Student: The target is a GIY-YIG domain-containing protein from Opitutae, possibly just one domain of it. Its site spans strands and neighbouring helices and loops.

Target sequence: MYFVYILVCAVTGRSYVGHTDHLIRRYRLHCEGGTRTTREKLLQPYVAHWELFPSRAAAMHRERYFKAGSGHRVRQDIVAASRHAFGPLG

Starting nanobody: QVQLVESGGGLVQAGGSLRLSCAASGFTSRIKQMGWYRQAPGKEREFVAAIIVVDDGPYYADSVKGRFTISRDNAKNTVYLQMNSLKPEDTAVYYCAVAAPRPGSGPGPEFYWGQGTQVTVSS

Co-folded model of the target and the binder:
């Protein structure tokens, strides 16, 4: 099983899309600043969204969808909904 | 208490069709994904199809693509599997599967399984 996930910076609302075979381990790595993205762009990340796939290829395809223009609206809606639930007004 | 109730299984001749249903109840968190897995005797449980709730995006195993269609009824929290052009190789116990956030804890997923419904395709 592979995850596609969206992290959101609680402070800025910036988001990151990735894939992993172990969501909790990967999330902890992001929180500890062990990835370049979290050291540079994502302070205090939270997991806004995840999806499950039977293969890495399928997860990578969905990850590209969220990163590309075709999935951008769905990604924006997910991020906005998560900020409403977890943000200062929330 | 979470419940997944499958129905629609049975015996059908090759080339025939069946429609499986799975009604989900008792979830306190928003369901993220609904789908179907199957297990033939002596084999590992394998993925069949899933629907991603956020955009109703369907996803299929290569072995069933073009023959099976997954759909859901959001109002009833129910997922369906329309199985057409059935083959003897489709004979298995079919399990409803739901992925949702674990109640009361962090964002991690929890998987929920139905009891299964038998599909037997005779030649």

How do they meet?

Tutor: All structures and outcomes here are computed, with no affinity measurements behind them. Numbering runs sequentially along each chain, rather than by an antibody scheme. The binder's CDR1 and CDR3 loops gather around target Trp50, while CDR2 covers target Glu51 and Phe53 and forms a salt bridge with target Arg62.

Student: Briefly, what do the binder substitutions p.Tyr59Leu, p.Ala99Tyr and p.Ala100Asn do to binding?

Tutor: They are predicted to impair it greatly. Binder Tyr59 in CDR2 lies against target Phe53 and Pro54; in CDR3, Ala99 meets target Trp50 and Ala100 grazes it. The mutant cannot be placed reliably, so crowding by the new tyrosine is only a possibility.

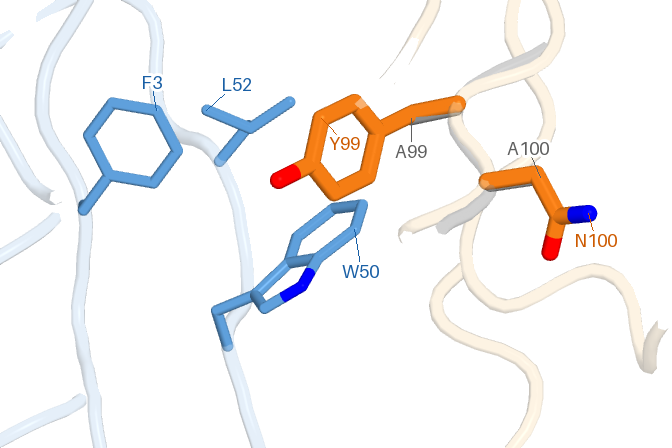
Binder p.Ala99Tyr and p.Ala100Asn are overlaid on the earlier pose, with old side chains gray, new ones orange and target Phe3, Trp50 and Leu52 blue. Here and below, any dashes link polar atoms that lie close in one sampled model; some don't hold up in repeat predictions, and the text doesn't count them.

Student: Should p.Arg30Ser, p.Pro107Val and p.Gly108Ile go into the affinity-maturation round?

Tutor: No; they seem to undermine predicted binding severely. Binder Arg30 has no stable partner, Pro107 touches target Val47 and makes a backbone hydrogen bond to Trp50, and binder Gly108 brushes target Ile24. Without a dependable mutant pose, the cause stays unclear.

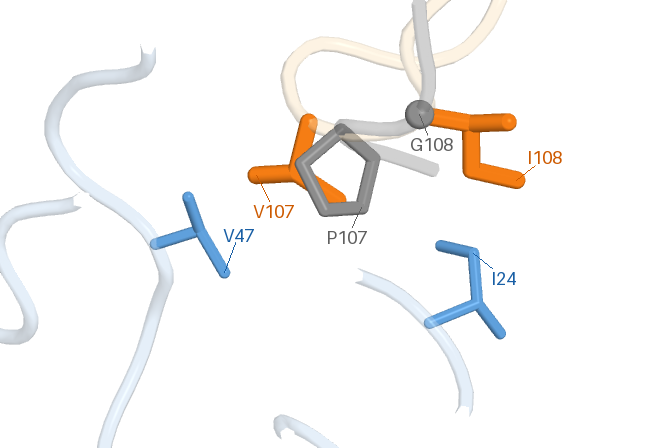
Binder p.Pro107Val and p.Gly108Ile appear with target Ile24 and Val47.

Student: Hypothetically, would p.Gly57Ala make binding worse or better?

Tutor: Better, by prediction, so this becomes the running best. The CDR2 glycine has no lasting contact, and alanine only grazes target Arg62. That explains little, though alanine may restrain the loop.

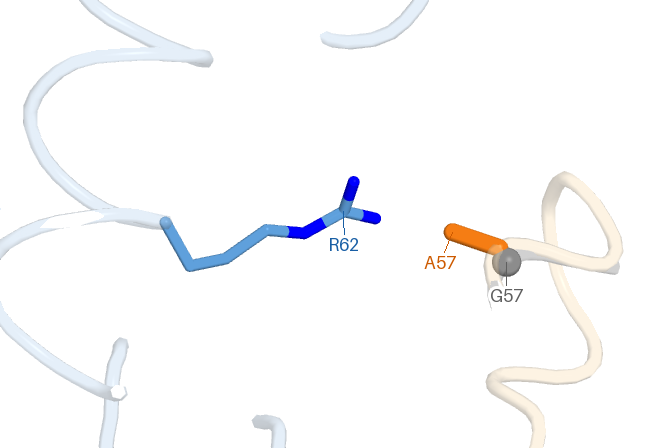
Binder p.Gly57Ala appears with target Arg62.

Student: State whether combining p.Ile52Arg, p.Asp55Tyr and p.Ala57Glu is favourable or unfavourable.

Tutor: Strongly unfavourable for modelled binding. Binder Ile52 rests on target Glu51 and Phe53, while binder Asp55 touches target Val74 and pairs with Arg62, which binder Ala57 skims. No trustworthy pose emerges. Removing the salt bridge while adding a nearby arginine could be costly.

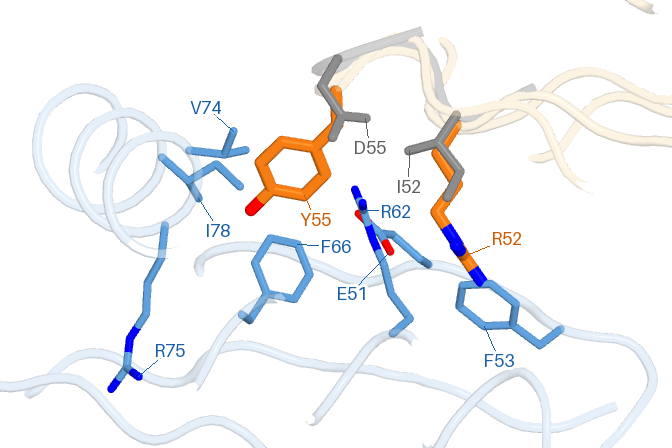
Binder p.Asp55Tyr and p.Ile52Arg are overlaid on the earlier pose near target Glu51, Phe53, Arg62 and Val74.

Student: What about p.Gln33Tyr, p.Tyr59Phe and p.Pro109Tyr?

Tutor: They sharply impair predicted binding. Binder Gln33 hydrogen-bonds to the target's Leu52 backbone, binder Tyr59 meets target Phe53, and binder Pro109 fits against target Phe3 and Trp50. The mutant's placement is uncertain; perhaps the new tyrosines are too bulky.

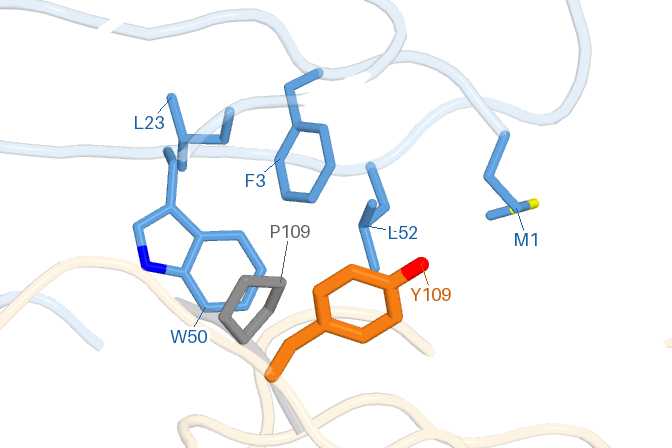
Binder p.Pro109Tyr appears with target Phe3, Trp50 and Leu52.

Student: Should p.Lys32Phe, p.Ile52Tyr and p.Gly106Tyr go forward?

Tutor: Yes; they greatly boost computed binding and join the running best. Binder Phe32 trades lysine's hydrogen bond to target His49 for packing against it, still touching Trp50. Binder Tyr52 keeps isoleucine's partners and adds a hydrogen bond to the target's Leu52 backbone. Binder position 106, previously unengaged, now brushes target Val47. Aromatic rings plausibly cover this strand well, but no substitution can take sole credit.

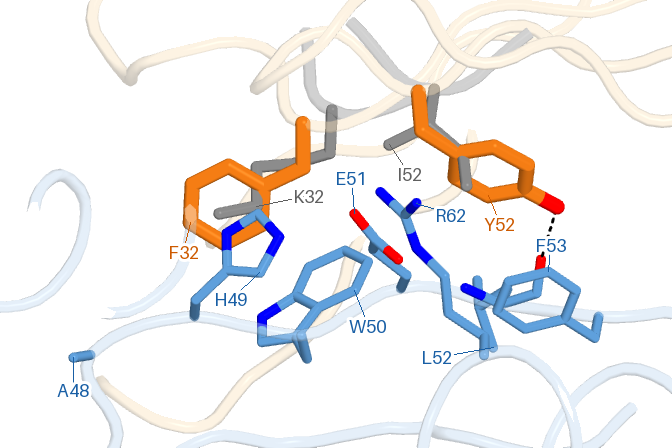
Binder p.Ile52Tyr and p.Lys32Phe appear with target His49, Trp50, Glu51, Leu52 and Phe53.

Student: Would p.Tyr59Trp make binding worse or better?

Tutor: Worse, in the prediction. Binder Tyr59 now lies on target Pro54 and Ala58. Tryptophan keeps both and adds Phe53, so the contacts don't explain the decline.

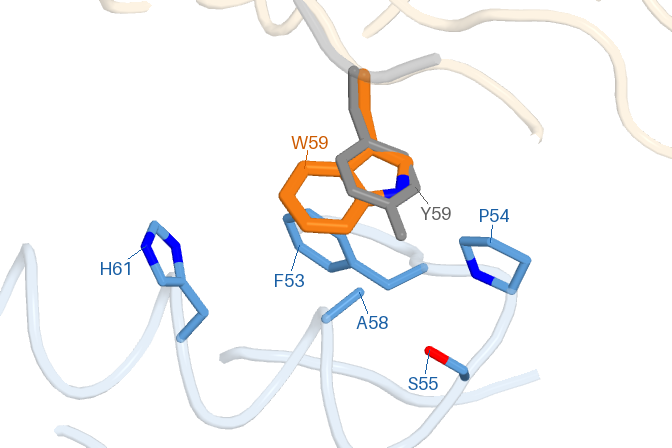
Binder p.Tyr59Trp appears with target Phe53, Pro54 and Ala58.

Student: Are p.Ser105Asp, p.Pro107Val and p.Gly108Leu together favourable or unfavourable?

Tutor: Favourable for predicted binding, and all enter the running best. Binder position 105 stays unengaged. Binder Val107 keeps proline's contacts with target Leu23 and Val47 and adds Ile24 and Tyr27. Binder Leu108, unlike glycine, leans on target Ile24, and binder Tyr106 gains contact with target Ala48 and a backbone hydrogen bond to Trp50. CDR3 seems to settle onto a hydrophobic patch. Val107 also appeared in an earlier, much poorer mutant, so its context apparently matters.

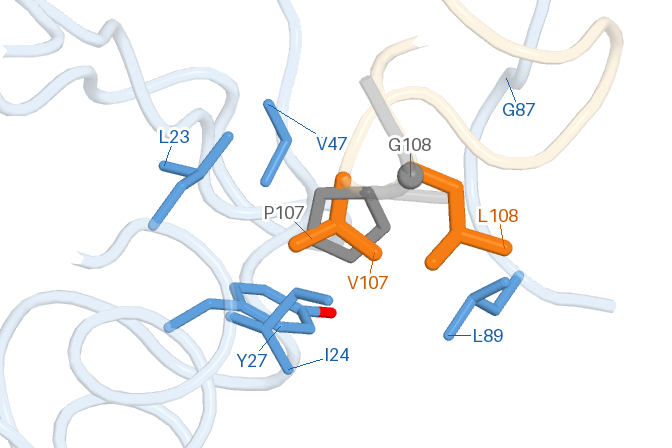
Binder p.Pro107Val and p.Gly108Leu appear with target Leu23, Ile24, Tyr27 and Val47.

Student: Briefly, p.Tyr52Arg, p.Asp55Ser and p.Tyr106Trp?

Tutor: They impair modelled binding heavily. No reliable pose remains. The mutant replaces both tyrosines that hydrogen-bond to the target strand, plus the aspartate linking to target Arg62 and Tyr65. Any of these losses could matter.

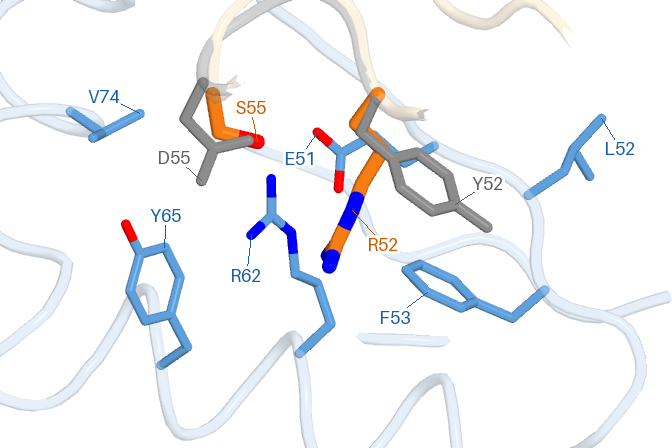
Binder p.Tyr52Arg and p.Asp55Ser are overlaid on the earlier pose near target Glu51, Arg62 and Tyr65.

Student: Do p.Tyr52Trp, p.Ala57Ser and p.Pro101Arg belong in the maturation round?

Tutor: No; expected binding falls steeply. Binder Tyr52 bonds to target Leu52, binder Ala57 skims target Arg62, and binder Pro101 sits against target Trp50. Larger side chains at 52 and 101 may not fit, though no convincing pose is available to show it.

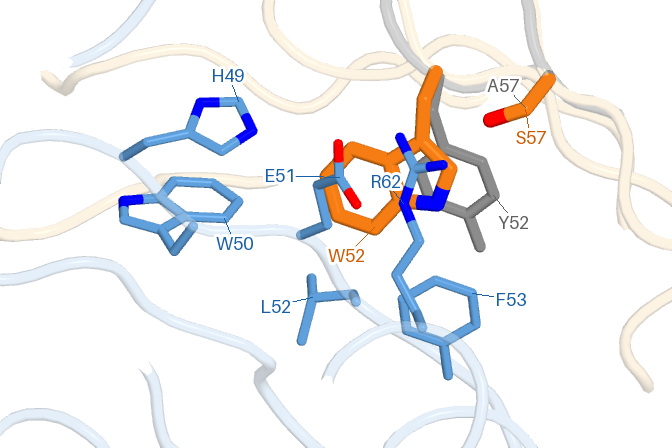
Binder p.Tyr52Trp and p.Ala57Ser are overlaid on the earlier pose near target Glu51, Phe53 and Arg62.

Student: Would p.Arg30Pro, p.Pro101Ala and p.Tyr106Lys leave it worse or better?

Tutor: Far worse, as computed. Binder position 30 loses a faint touch on target Ala81, and binder Ala101 hardly reaches target Trp50. Binder Tyr106 lies across target Val47, Ala48 and Phe86, whereas lysine makes only glancing contacts and loses the backbone hydrogen bond. Binder Val107 also leaves target Leu23 and Ile24, suggesting that CDR3 loosens.

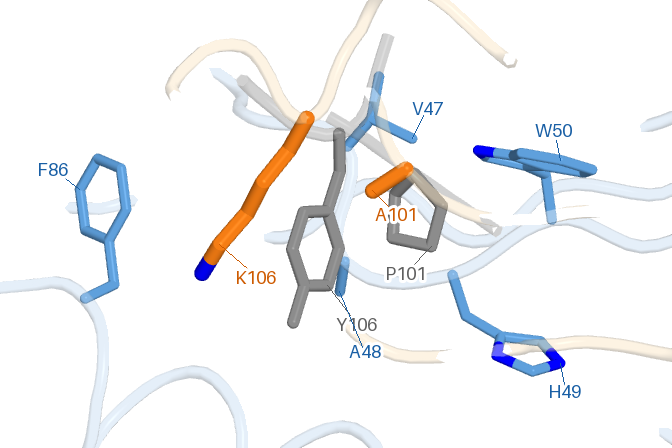
Binder p.Tyr106Lys and p.Pro101Ala appear with target Val47, Trp50 and Phe86.

Student: Is p.Ala57Ser alone favourable or unfavourable?

Tutor: Neither; it looks neutral in the prediction, so alanine stays. Serine turns a light touch on target Arg62 into a hydrogen bond without evident benefit. That points to p.Tyr52Trp, p.Pro101Arg or both for the earlier drop.

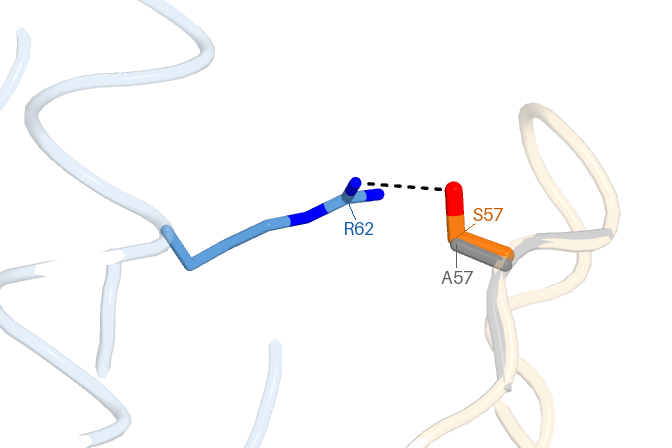
Binder p.Ala57Ser appears with target Arg62.

Student: Briefly, p.Leu108Lys and binding?

Tutor: Essentially no predicted effect, and leucine stays. Lysine gives up the contact with target Ile24, which suggests that this contact contributes little.

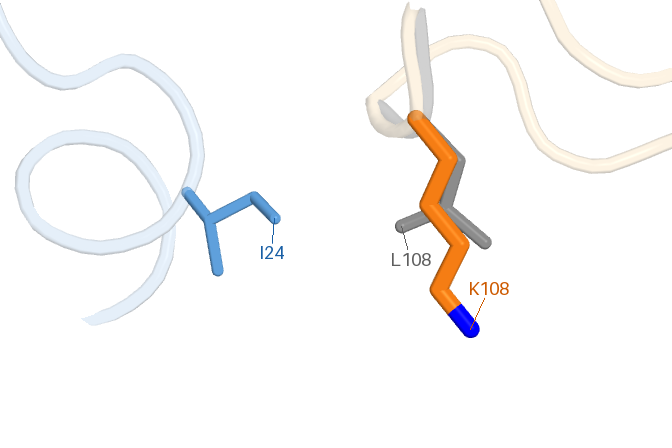
Binder p.Leu108Lys appears with target Ile24.

Student: Should p.Phe32Val, p.Tyr52Phe and p.Val107Trp be carried forward?

Tutor: No; they seem to undermine modelled binding. Binder Val32 keeps target Trp50 but exchanges His49 for Glu51. Binder Phe52, lacking the hydroxyl, loses the bond to target Leu52. Binder Trp107 retains only target Val47 from valine's patch. Their separate costs are unknown.

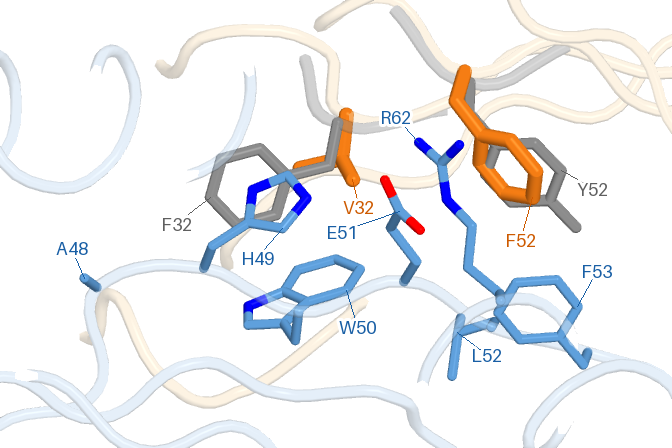
Binder p.Tyr52Phe and p.Phe32Val appear with target His49, Trp50, Glu51 and Leu52.

Student: Hypothetically, would p.Tyr52Phe, p.Val54Pro and p.Pro109Arg make binding worse or better?

Tutor: Worse, by prediction. Binder Phe52 again lacks the hydrogen bond, binder Pro54 keeps target His49 and Ile78 but loses Val74, and binder Arg109 abandons target Phe3 and Trp50. Binder Ala99 and Tyr106 also lose contacts with target Trp50, so the disturbance may spread through CDR3.

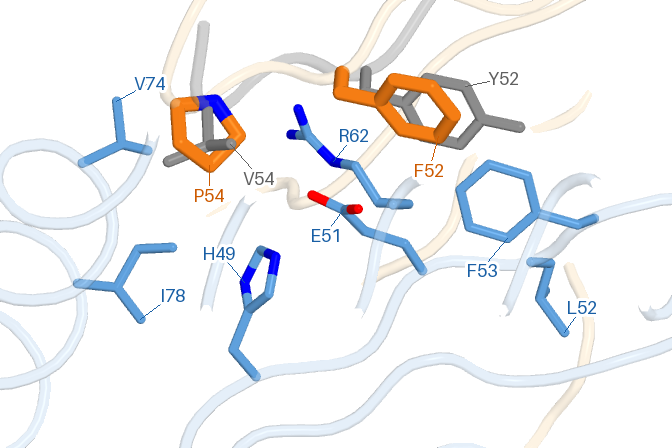
Binder p.Tyr52Phe and p.Val54Pro appear with target His49, Leu52, Val74 and Ile78.

Student: State whether p.Phe32Asp, p.Tyr52Gly and p.Tyr106His are favourable or unfavourable.

Tutor: Very unfavourable for computed binding. Binder Asp32 still touches target His49 but swaps packing on Trp50 for a hydrogen bond to its backbone. Binder Gly52 scarcely reaches the target, and binder His106 keeps only target Phe86. New hydrogen bonds from binder Arg30 apparently cannot replace the lost aromatic packing.

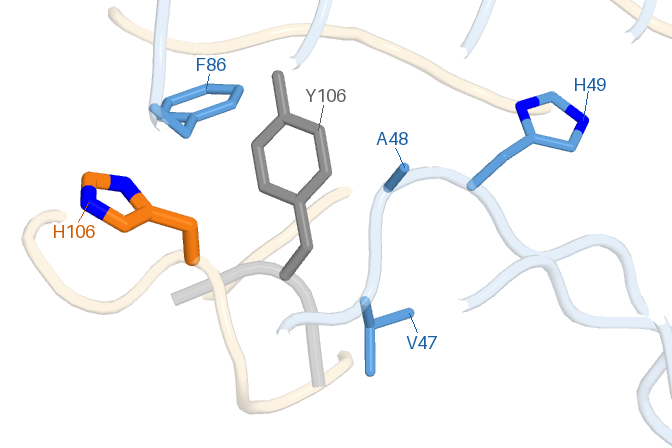
Binder p.Tyr106His appears with target Val47, Ala48, His49 and Phe86.

Student: Which design is best overall?

Tutor: The one carrying p.Lys32Phe, p.Ile52Tyr, p.Gly57Ala, p.Ser105Asp, p.Gly106Tyr, p.Pro107Val and p.Gly108Leu. It is predicted to bind far better than the start, with a confidently modelled interface.

Its sequence: QVQLVESGGGLVQAGGSLRLSCAASGFTSRIFQMGWYRQAPGKEREFVAAIYVVDDAPYYADSVKGRFTISRDNAKNTVYLQMNSLKPEDTAVYYCAVAAPRPGDYVLPEFYWGQGTQVTVSS

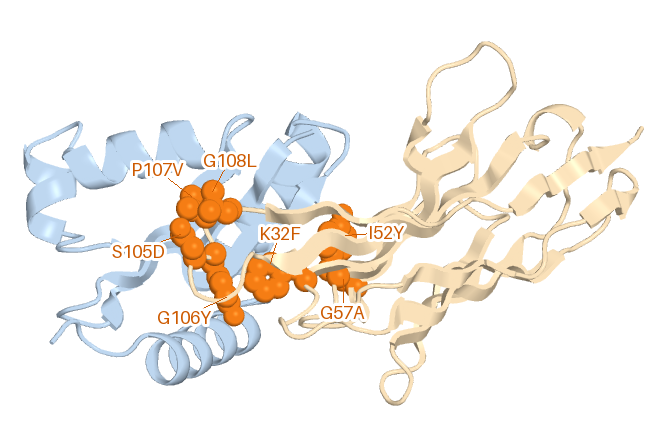
The whole final complex shows the target pale blue, the binder pale orange and side chains that differ from the start as orange spheres.

Student: What does this target want from a binder?

Tutor: The predictions favour aromatic cover along the target strand from Val47 to Phe53, supplied by binder Phe32, Tyr52 and Tyr106, with binder Gln33 and Tyr52 hydrogen-bonding to its backbone. They favour compact binder residues at 99, 101 and 109 around target Trp50, modest hydrophobic ones at binder 54 and 107, and an acidic binder Asp55 facing target Arg62. Most of these preferences are inferred from grouped substitutions.

On the binder, position 57 accepts alanine or serine, and 108 tolerates lysine. The predictions argue against tryptophan at 59, and against combinations that replace Tyr52 or Tyr106, remove the salt bridge, or put bulky side chains at 99, 101 or 109.